User: How can a nanobody cover a mostly helical site where greasy side chains sit among serines and charged groups? The target is a bacterial anti-sigma factor antagonist.

Target: MLVEKRGEVTILAPRHRVDTNNSPEVEKVIQENIGGGEARLVLDFAQVDYVSSAGLRVLLKTAKQIKVGGGRLALCGLNEQIKEVMEVSGFMNILDCYDNLDSSIGAIS

Starting nanobody: EVQLVESGGGLVQAGESLRLSCAASGSISNSYLVGWYRQPPGKQREGVAAILNGEMLLYAESVKGRFAISKANAKNTVYLQMNSLRPEDTAVYYCKVNLGTTHYWGQGTQVTVSS

Computed backbone of the complex, before any changes:
Amino acid sequence: MLVEKRGEVTILAPRHRVDTNNSPEVEKVIQENIGGGEARLVLDFAQVDYVSSAGLRVLLKTAKQIKVGGGRLALCGLNEQIKEVMEVSGFMNILDCYDNLDSSIGAIS
Amino acid sequence: EVQLVESGGGLVQAGESLRLSCAASGSISNSYLVGWYRQPPGKQREGVAAILNGEMLLYAESVKGRFAISKANAKNTVYLQMNSLRPEDTAVYYCKVNLGTTHYWGQGTQVTVSS
Repeated sequence: MLVEKRGEVTILAPRHRVDTNNSPEVEKVIQENIGGGEARLVLDFAQVDYVSSAGLRVLLKTAKQIKVGGGRLALCGLNEQIKEVMEVSGFMNILDCYDNLDSSIGAIS
Repeated sequence: EVQLVESGGGLVQAGESLRLSCAASGSISNSYLVGWYRQPPGKQREGVAAILNGEMLLYAESVKGRFAISKANAKNTVYLQMNSLRPEDTAVYYCKVNLGTTHYWGQGTQVTVSS
């Protein structure tokens, strides 16, 4: 998983799948990068083609943790299938989603 | 290649129940997402309920506690049990199945709930 910083924004870019097998590692990397303060985190899904229920649970947990800490979380680059999951569940109302990386960085900077 | 046929719609009174069925012409046991959408009169189609990875049940907030989605893999059929129906549930209900990169839609079944 790629980790990048642009100013105060941390960008995490998983690849291929966020599923039962790798969701613990994705969660670990997220935890290492949100610290104890106001996190500004972008999760870039441009290279992700699949999210399982385990992956979705990690995303929701992350959003809650960042909100409690006073930070900001944005997602970007969701493909049509993953976006559909977010829409059916109403999670688009909880998770701030943007078309691309630049838009998401702009929104939470 | 997969055909979906919905049934079970109709006219009912508020507070009553309906059960929708969606029969698939092929296996849906390995679907990524299978579920129900609805299009209310004059509005955009919206998600109602779905099964993610055959295990996680997802519901729109407006139907939680009233609707229940289920799947019978042996029958290649998806069900939507709709209880405590309200006039705002009036819509054409569509079954949808995502298999790999291909999305299959049914033709829809009308549900009308009178007050």

Expert: It must bury the hydrophobic surface without stranding polar groups. All structures and binding outcomes here are computed predictions, not measurements. Numbering is sequential along each chain, not by an antibody scheme. Each variant edits the template, the best binder so far.

User: What happens to binding with Tyr59Lys/Asn98Leu? Binder Tyr59 grazes target Val88 and Ser89, while Asn98 in CDR3 hydrogen-bonds to target Glu84.

Expert: Predicted binding gets weaker, with no reliable pose. Leucine cannot supply that hydrogen bond, which may contribute.

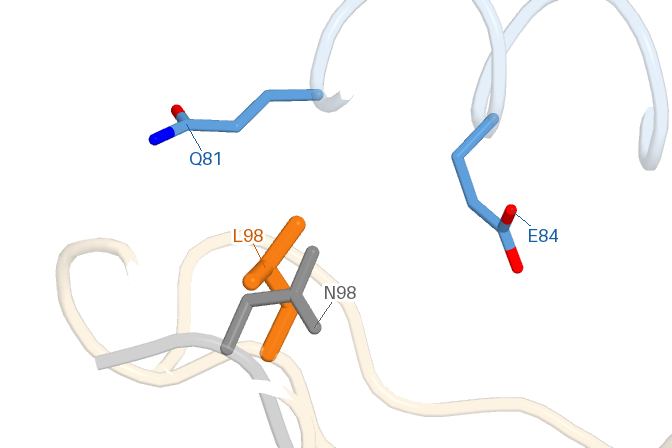
Asn98Leu, old side chain gray and new orange, with target Gln81 and Glu84 in blue. Dashes in these pictures mark polar contacts in a single prediction; the discussion ignores those that don't recur across predictions.

User: Does Tyr32Phe/Gly100Tyr lose affinity? In CDR1, Tyr32 contacts target Tyr50, Gln81 and Val85 and hydrogen-bonds to the Val51 backbone. Binder Gly100 skims target Gln81.

Expert: Yes, predicted affinity falls sharply, and placement is uncertain. Losing the bonding hydroxyl or adding a bulky ring could be responsible.

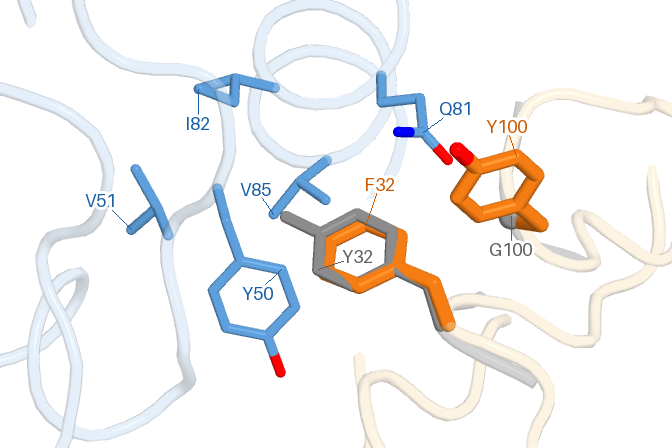
Tyr32Phe/Gly100Tyr overlaid on the template's pose, near target Tyr50, Val51 and Gln81.

User: Does Asn53Gln/Thr102Gly hold on more tightly? In CDR2, Asn53 touches target Ser52 and hydrogen-bonds to Tyr50 and the Ser53 backbone. Binder Thr102 makes no lasting contact.

Expert: Seemingly not; its modelled grip loosens greatly, without a settled pose. Glutamine's extra carbon may misalign those bonds.

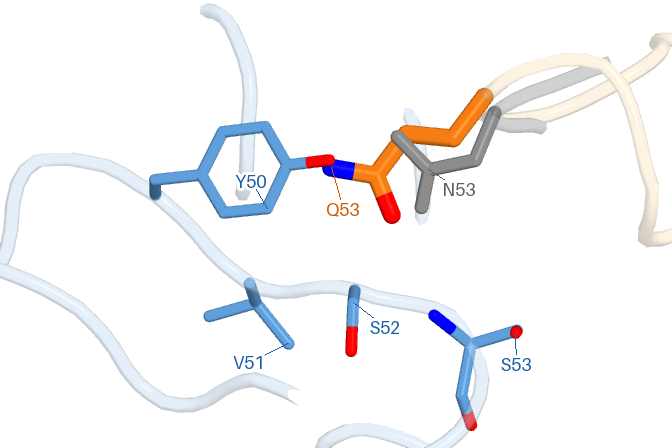
Asn53Gln overlaid on the template's pose, near target Tyr50 and Ser53.

User: How does Asn53Pro/Leu58Asp compare with the template? It replaces the same asparagine and a CDR2 leucine resting against target Ser89.

Expert: It is predicted to bind far worse, with no dependable pose. Proline lacks the bonding amide, and aspartate may be costly to bury.

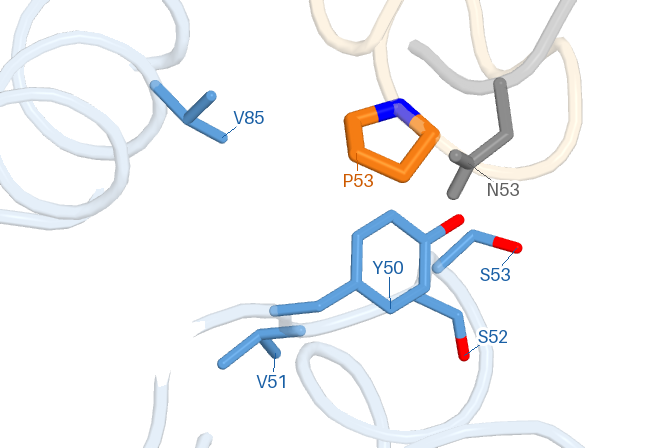
Asn53Pro with target Tyr50, Ser52 and Ser53.

User: What happens with Leu52Ile/Asn53Gln? Next to that asparagine, binder Leu52 lies against target Ser53, Leu56 and Val85.

Expert: Computed binding gets much weaker, and the pose is unresolved. Both variants containing Asn53Gln fare badly, so isoleucine need not be the cause.

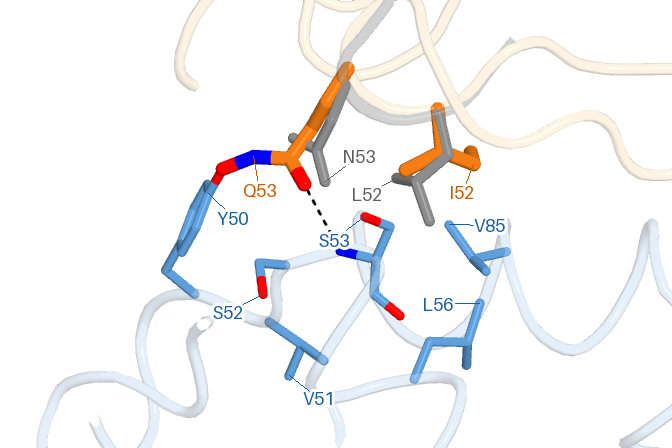
Leu52Ile/Asn53Gln with target Tyr50, Ser53, Leu56 and Val85.

User: Does Ala50Tyr/Leu52Tyr lose affinity? Besides that leucine, it replaces a CDR2 alanine that brushes target Val88.

Expert: Yes, a large loss is predicted, with no convincing arrangement. Two added rings may overcrowd the interface.

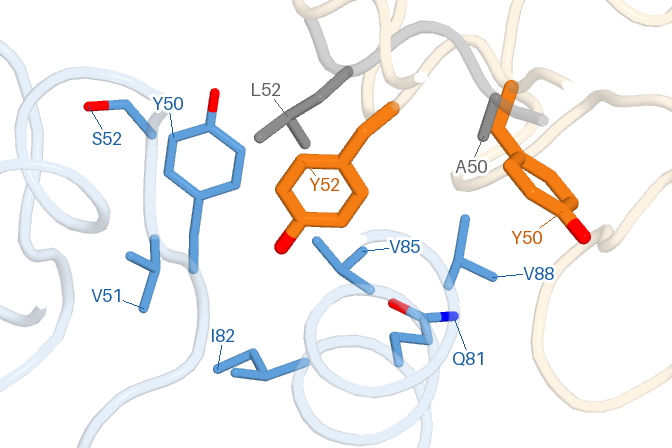
Ala50Tyr/Leu52Tyr with target Tyr50, Val85 and Val88.

User: Does Leu52Glu/Lys96Arg grip more tightly? Leu52 changes again, along with a CDR3 lysine that forms a salt bridge with target Glu84.

Expert: Seemingly not; the predicted grip is far looser and the pose unclear. Arginine keeps the positive charge, but glutamate probably suits target Leu56 and Val85 poorly.

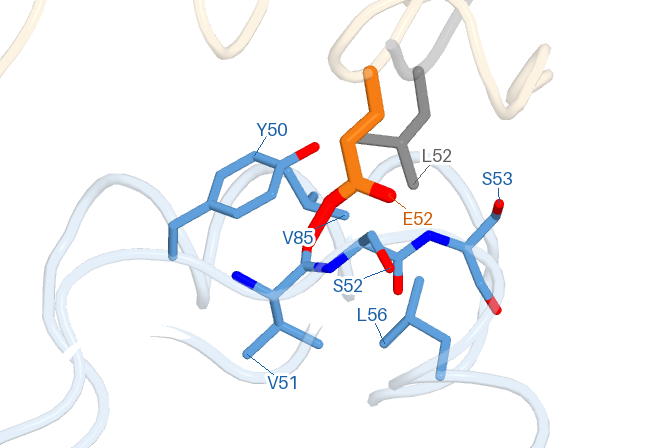
Leu52Glu with target Ser53, Leu56 and Val85.

User: How does Leu52Tyr/Tyr59Val compare, altering the contact with target Leu56 and Val85 and the light touch on Val88 and Ser89?

Expert: It is expected to bind far worse than the template, and cannot be placed reliably. Burying a hydroxyl at binder position 52 may be unfavorable, though neither tyrosine variant isolates that.

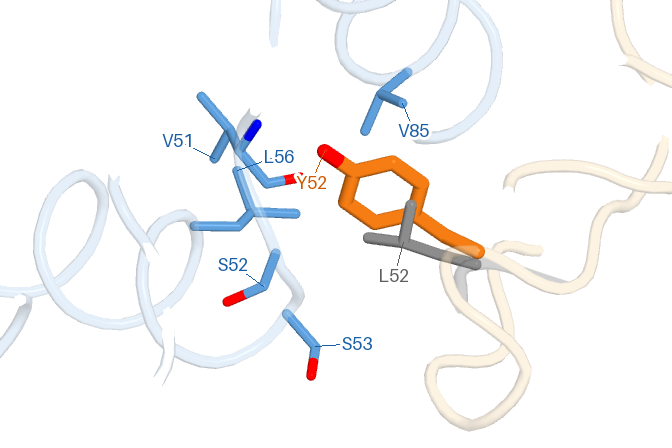
Leu52Tyr overlaid on the template's pose, near target Leu56 and Val85.

User: What if we go with Leu52Phe/Gly100Leu, replacing that same leucine and the CDR3 glycine skimming target Gln81?

Expert: Predicted binding improves, making this the template. Phe52 keeps leucine's contacts and adds target Ser52. Leu100 meets target Tyr50 and Gln81, and its backbone hydrogen-bonds to Gln81. Either edit could help by burying more surface.

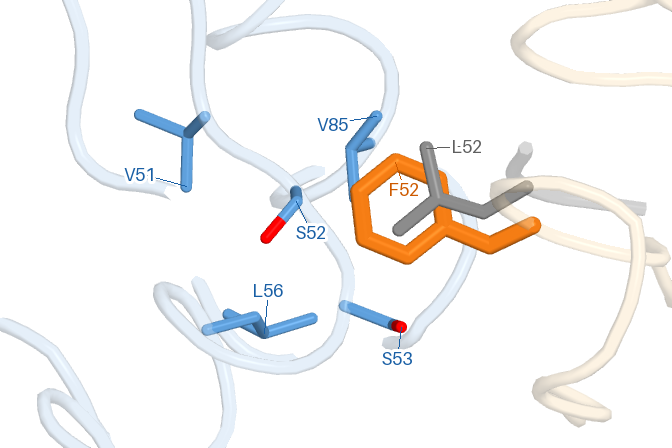
Leu52Phe with target Ser52, Ser53, Leu56 and Val85.

User: Does Leu33Ile/Lys96Pro lose affinity? In CDR1, Leu33 sits against target Glu84 and Val85, while binder Lys96 supplies the salt bridge.

Expert: Yes, computed affinity drops steeply, leaving no trustworthy pose. Proline removes the charge pairing and may distort the backbone, obscuring isoleucine's effect.

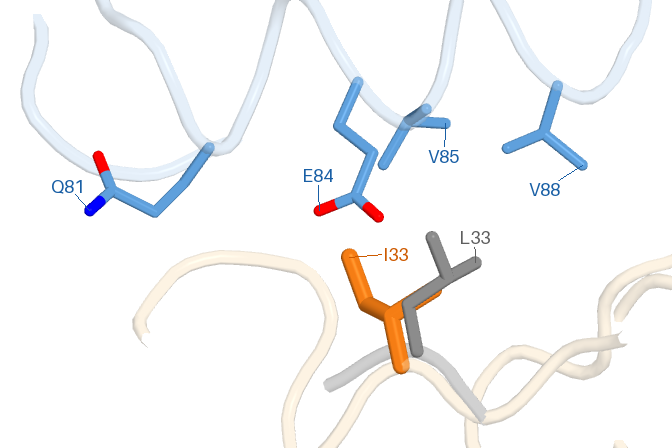
Leu33Ile overlaid on the template's pose, near target Glu84 and Val85.

User: Does Tyr32Asn/Asn53Thr hold more tightly? Between them, the old residues hydrogen-bond to target Tyr50 and the Val51 and Ser53 backbones.

Expert: Seemingly not; its modelled hold is much weaker and its position doubtful. The shorter side chains may not reach those partners.

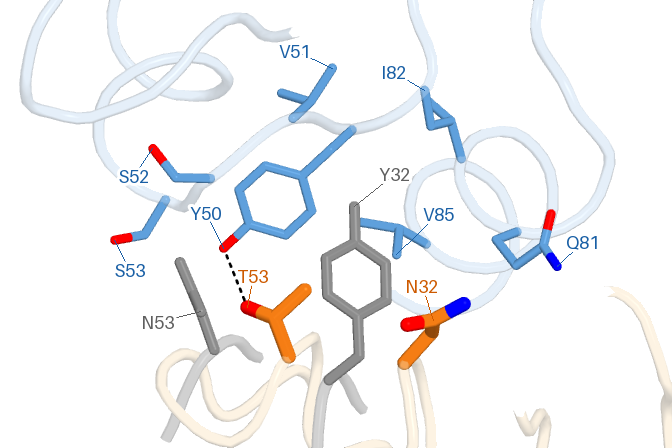
Tyr32Asn/Asn53Thr with target Tyr50, Val51 and Ser53.

User: Following Phe52Leu/Glu55Asp, how does binding compare? Phe52 covers target Ser52, Ser53, Leu56 and Val85, and Glu55 in CDR2 touches and hydrogen-bonds to Ser53.

Expert: It is predicted to bind comparably, so the template stays. Asp55 keeps the hydrogen bond, while Leu52 loses target Ser52 and Leu100 stops packing against target Gln81. This hints that Gly100Leu matters more to the earlier gain, though Glu55Asp clouds the comparison.

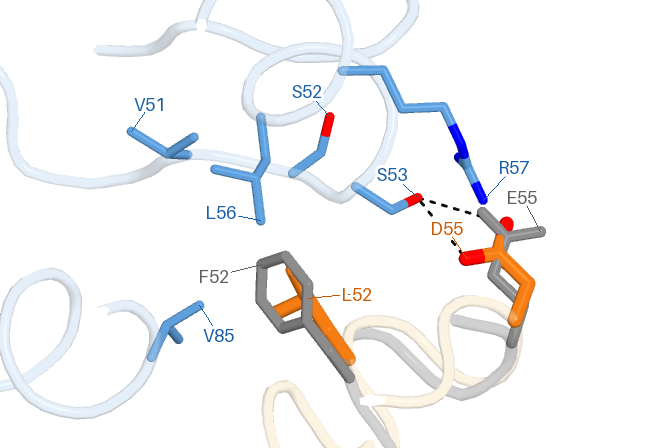
Phe52Leu/Glu55Asp with target Ser52, Ser53 and Leu56.

User: What happens with Leu58Pro/Tyr59Thr? Binder Leu58 now contacts target Ser89 and Phe91, and Tyr59 grazes target Val88 and Ser89.

Expert: Predicted binding weakens. The binder shifts, bringing Pro58 against target Leu56, Arg57, Leu60 and Phe91, with Thr59 hardly engaged. Binder Tyr32 loses target Tyr50, Val85 and its bond to Val51, which may outweigh the new contacts.

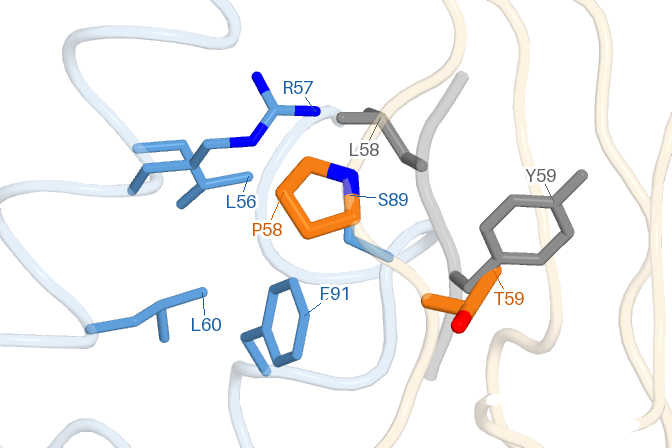
Leu58Pro/Tyr59Thr with the old binder overlaid on the new pose, near target Leu56, Leu60 and Phe91.

User: Does Tyr32Trp/Phe52Ser lose affinity? Both old rings touch target Val85, among other residues, and the tyrosine bonds to Val51.

Expert: Yes, the predicted loss is large, and no clear pose emerges. Tryptophan lacks the hydroxyl, and serine probably leaves hydrophobic surface uncovered.

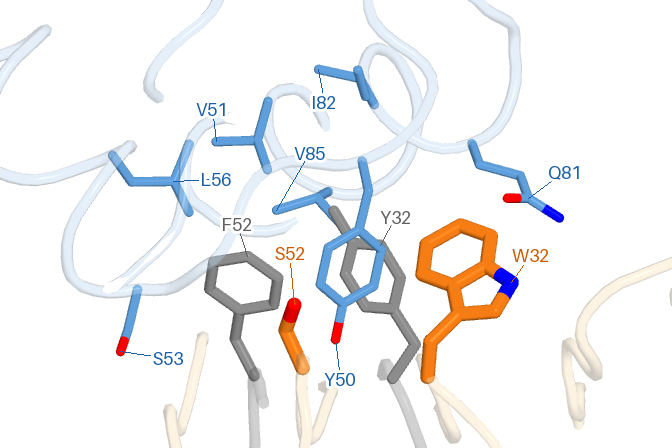
Tyr32Trp/Phe52Ser with target Val51, Leu56 and Val85.

User: Does Leu58Phe/His103Phe hold on more tightly? Leu58 meets target Ser89 and Phe91, while His103 in CDR3 only brushes target Gln81 and Glu84.

Expert: Seemingly yes; predicted binding improves, and this becomes the template. Phe58 contacts target Leu56, Val88 and Ser89, and Phe103 lies along target Glu80, Gln81 and Glu84. Among nearby adjustments, binder Leu33 gains target Val88 as binder Tyr37 loses it. Either ring may help by covering more of the helices, where even polar side chains offer carbon surface.

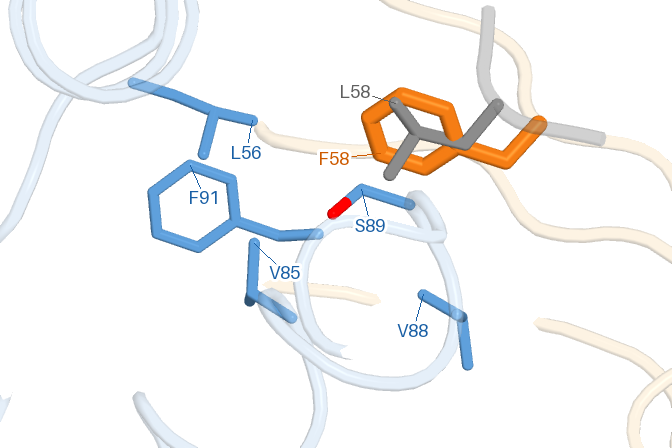
Leu58Phe with target Leu56, Val88 and Ser89.

User: How does Leu33Ala/Ala50Val compare? Binder Leu33 now spans target Glu84, Val85 and Val88, and binder Ala50 just reaches Val88.

Expert: It is predicted to bind far worse. Binder Val50 and Tyr37 press against target Val88, but Ala33 scarcely reaches Glu84 and Val85. The added packing apparently cannot make up for the leucine.

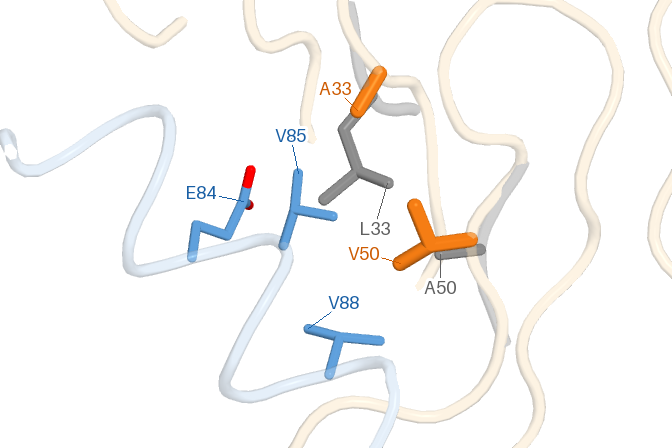
Leu33Ala/Ala50Val with target Glu84, Val85 and Val88.

User: What happens with Leu33Ser/Phe103Val, replacing that leucine and the ring against target Glu80, Gln81 and Glu84?

Expert: Computed binding gets much weaker, with no credible pose. Both side chains shrink, probably giving up packing along that helix.

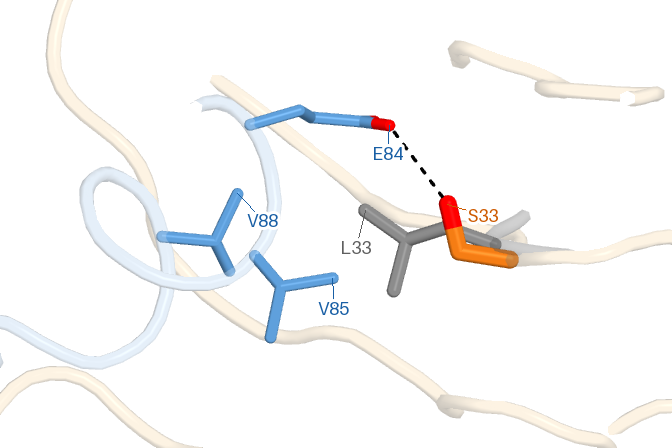
Leu33Ser with target Glu84, Val85 and Val88.

User: Which design comes out best?

Expert: The one carrying Leu52Phe/Leu58Phe/Gly100Leu/His103Phe. It is predicted to bind far better than the start, with moderate confidence in its interface.

Final nanobody: EVQLVESGGGLVQAGESLRLSCAASGSISNSYLVGWYRQPPGKQREGVAAIFNGEMLFYAESVKGRFAISKANAKNTVYLQMNSLRPEDTAVYYCKVNLLTTFYWGQGTQVTVSS

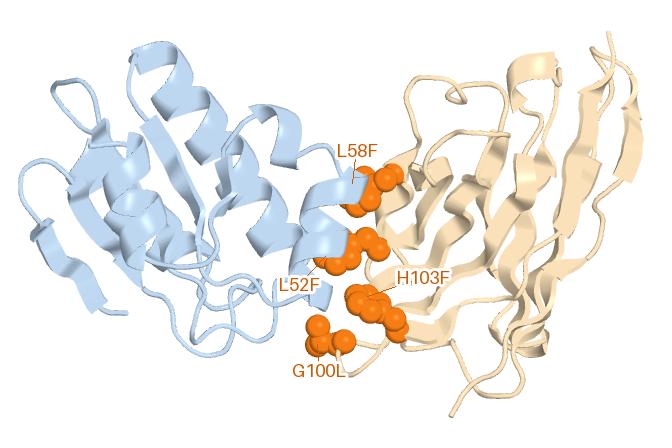
The final complex, target pale blue and binder pale orange, with side chains changed from the start as orange spheres.

User: What does this target want from a binder?

Expert: The predictions favor hydrophobic cover over target Leu56, Val85 and Val88, from binder Leu33, phenylalanine or leucine at 52, and Phe58. Binder Leu100 extends that cover to target Tyr50, and Phe103 to the helix around target Gln81.

They also favor keeping the binder's polar contacts: Tyr32 to the target's Val51 backbone, Asn53 to its Tyr50, an acidic residue at 55 to its Ser53, and Tyr37, Lys96 and Asn98 around its Glu84.

Because edits come in pairs, individual effects remain inferences. Still, the predictions argue against shrinking binder position 33, putting polar groups at 52, replacing Tyr32 or Asn53, and introducing proline at the interface.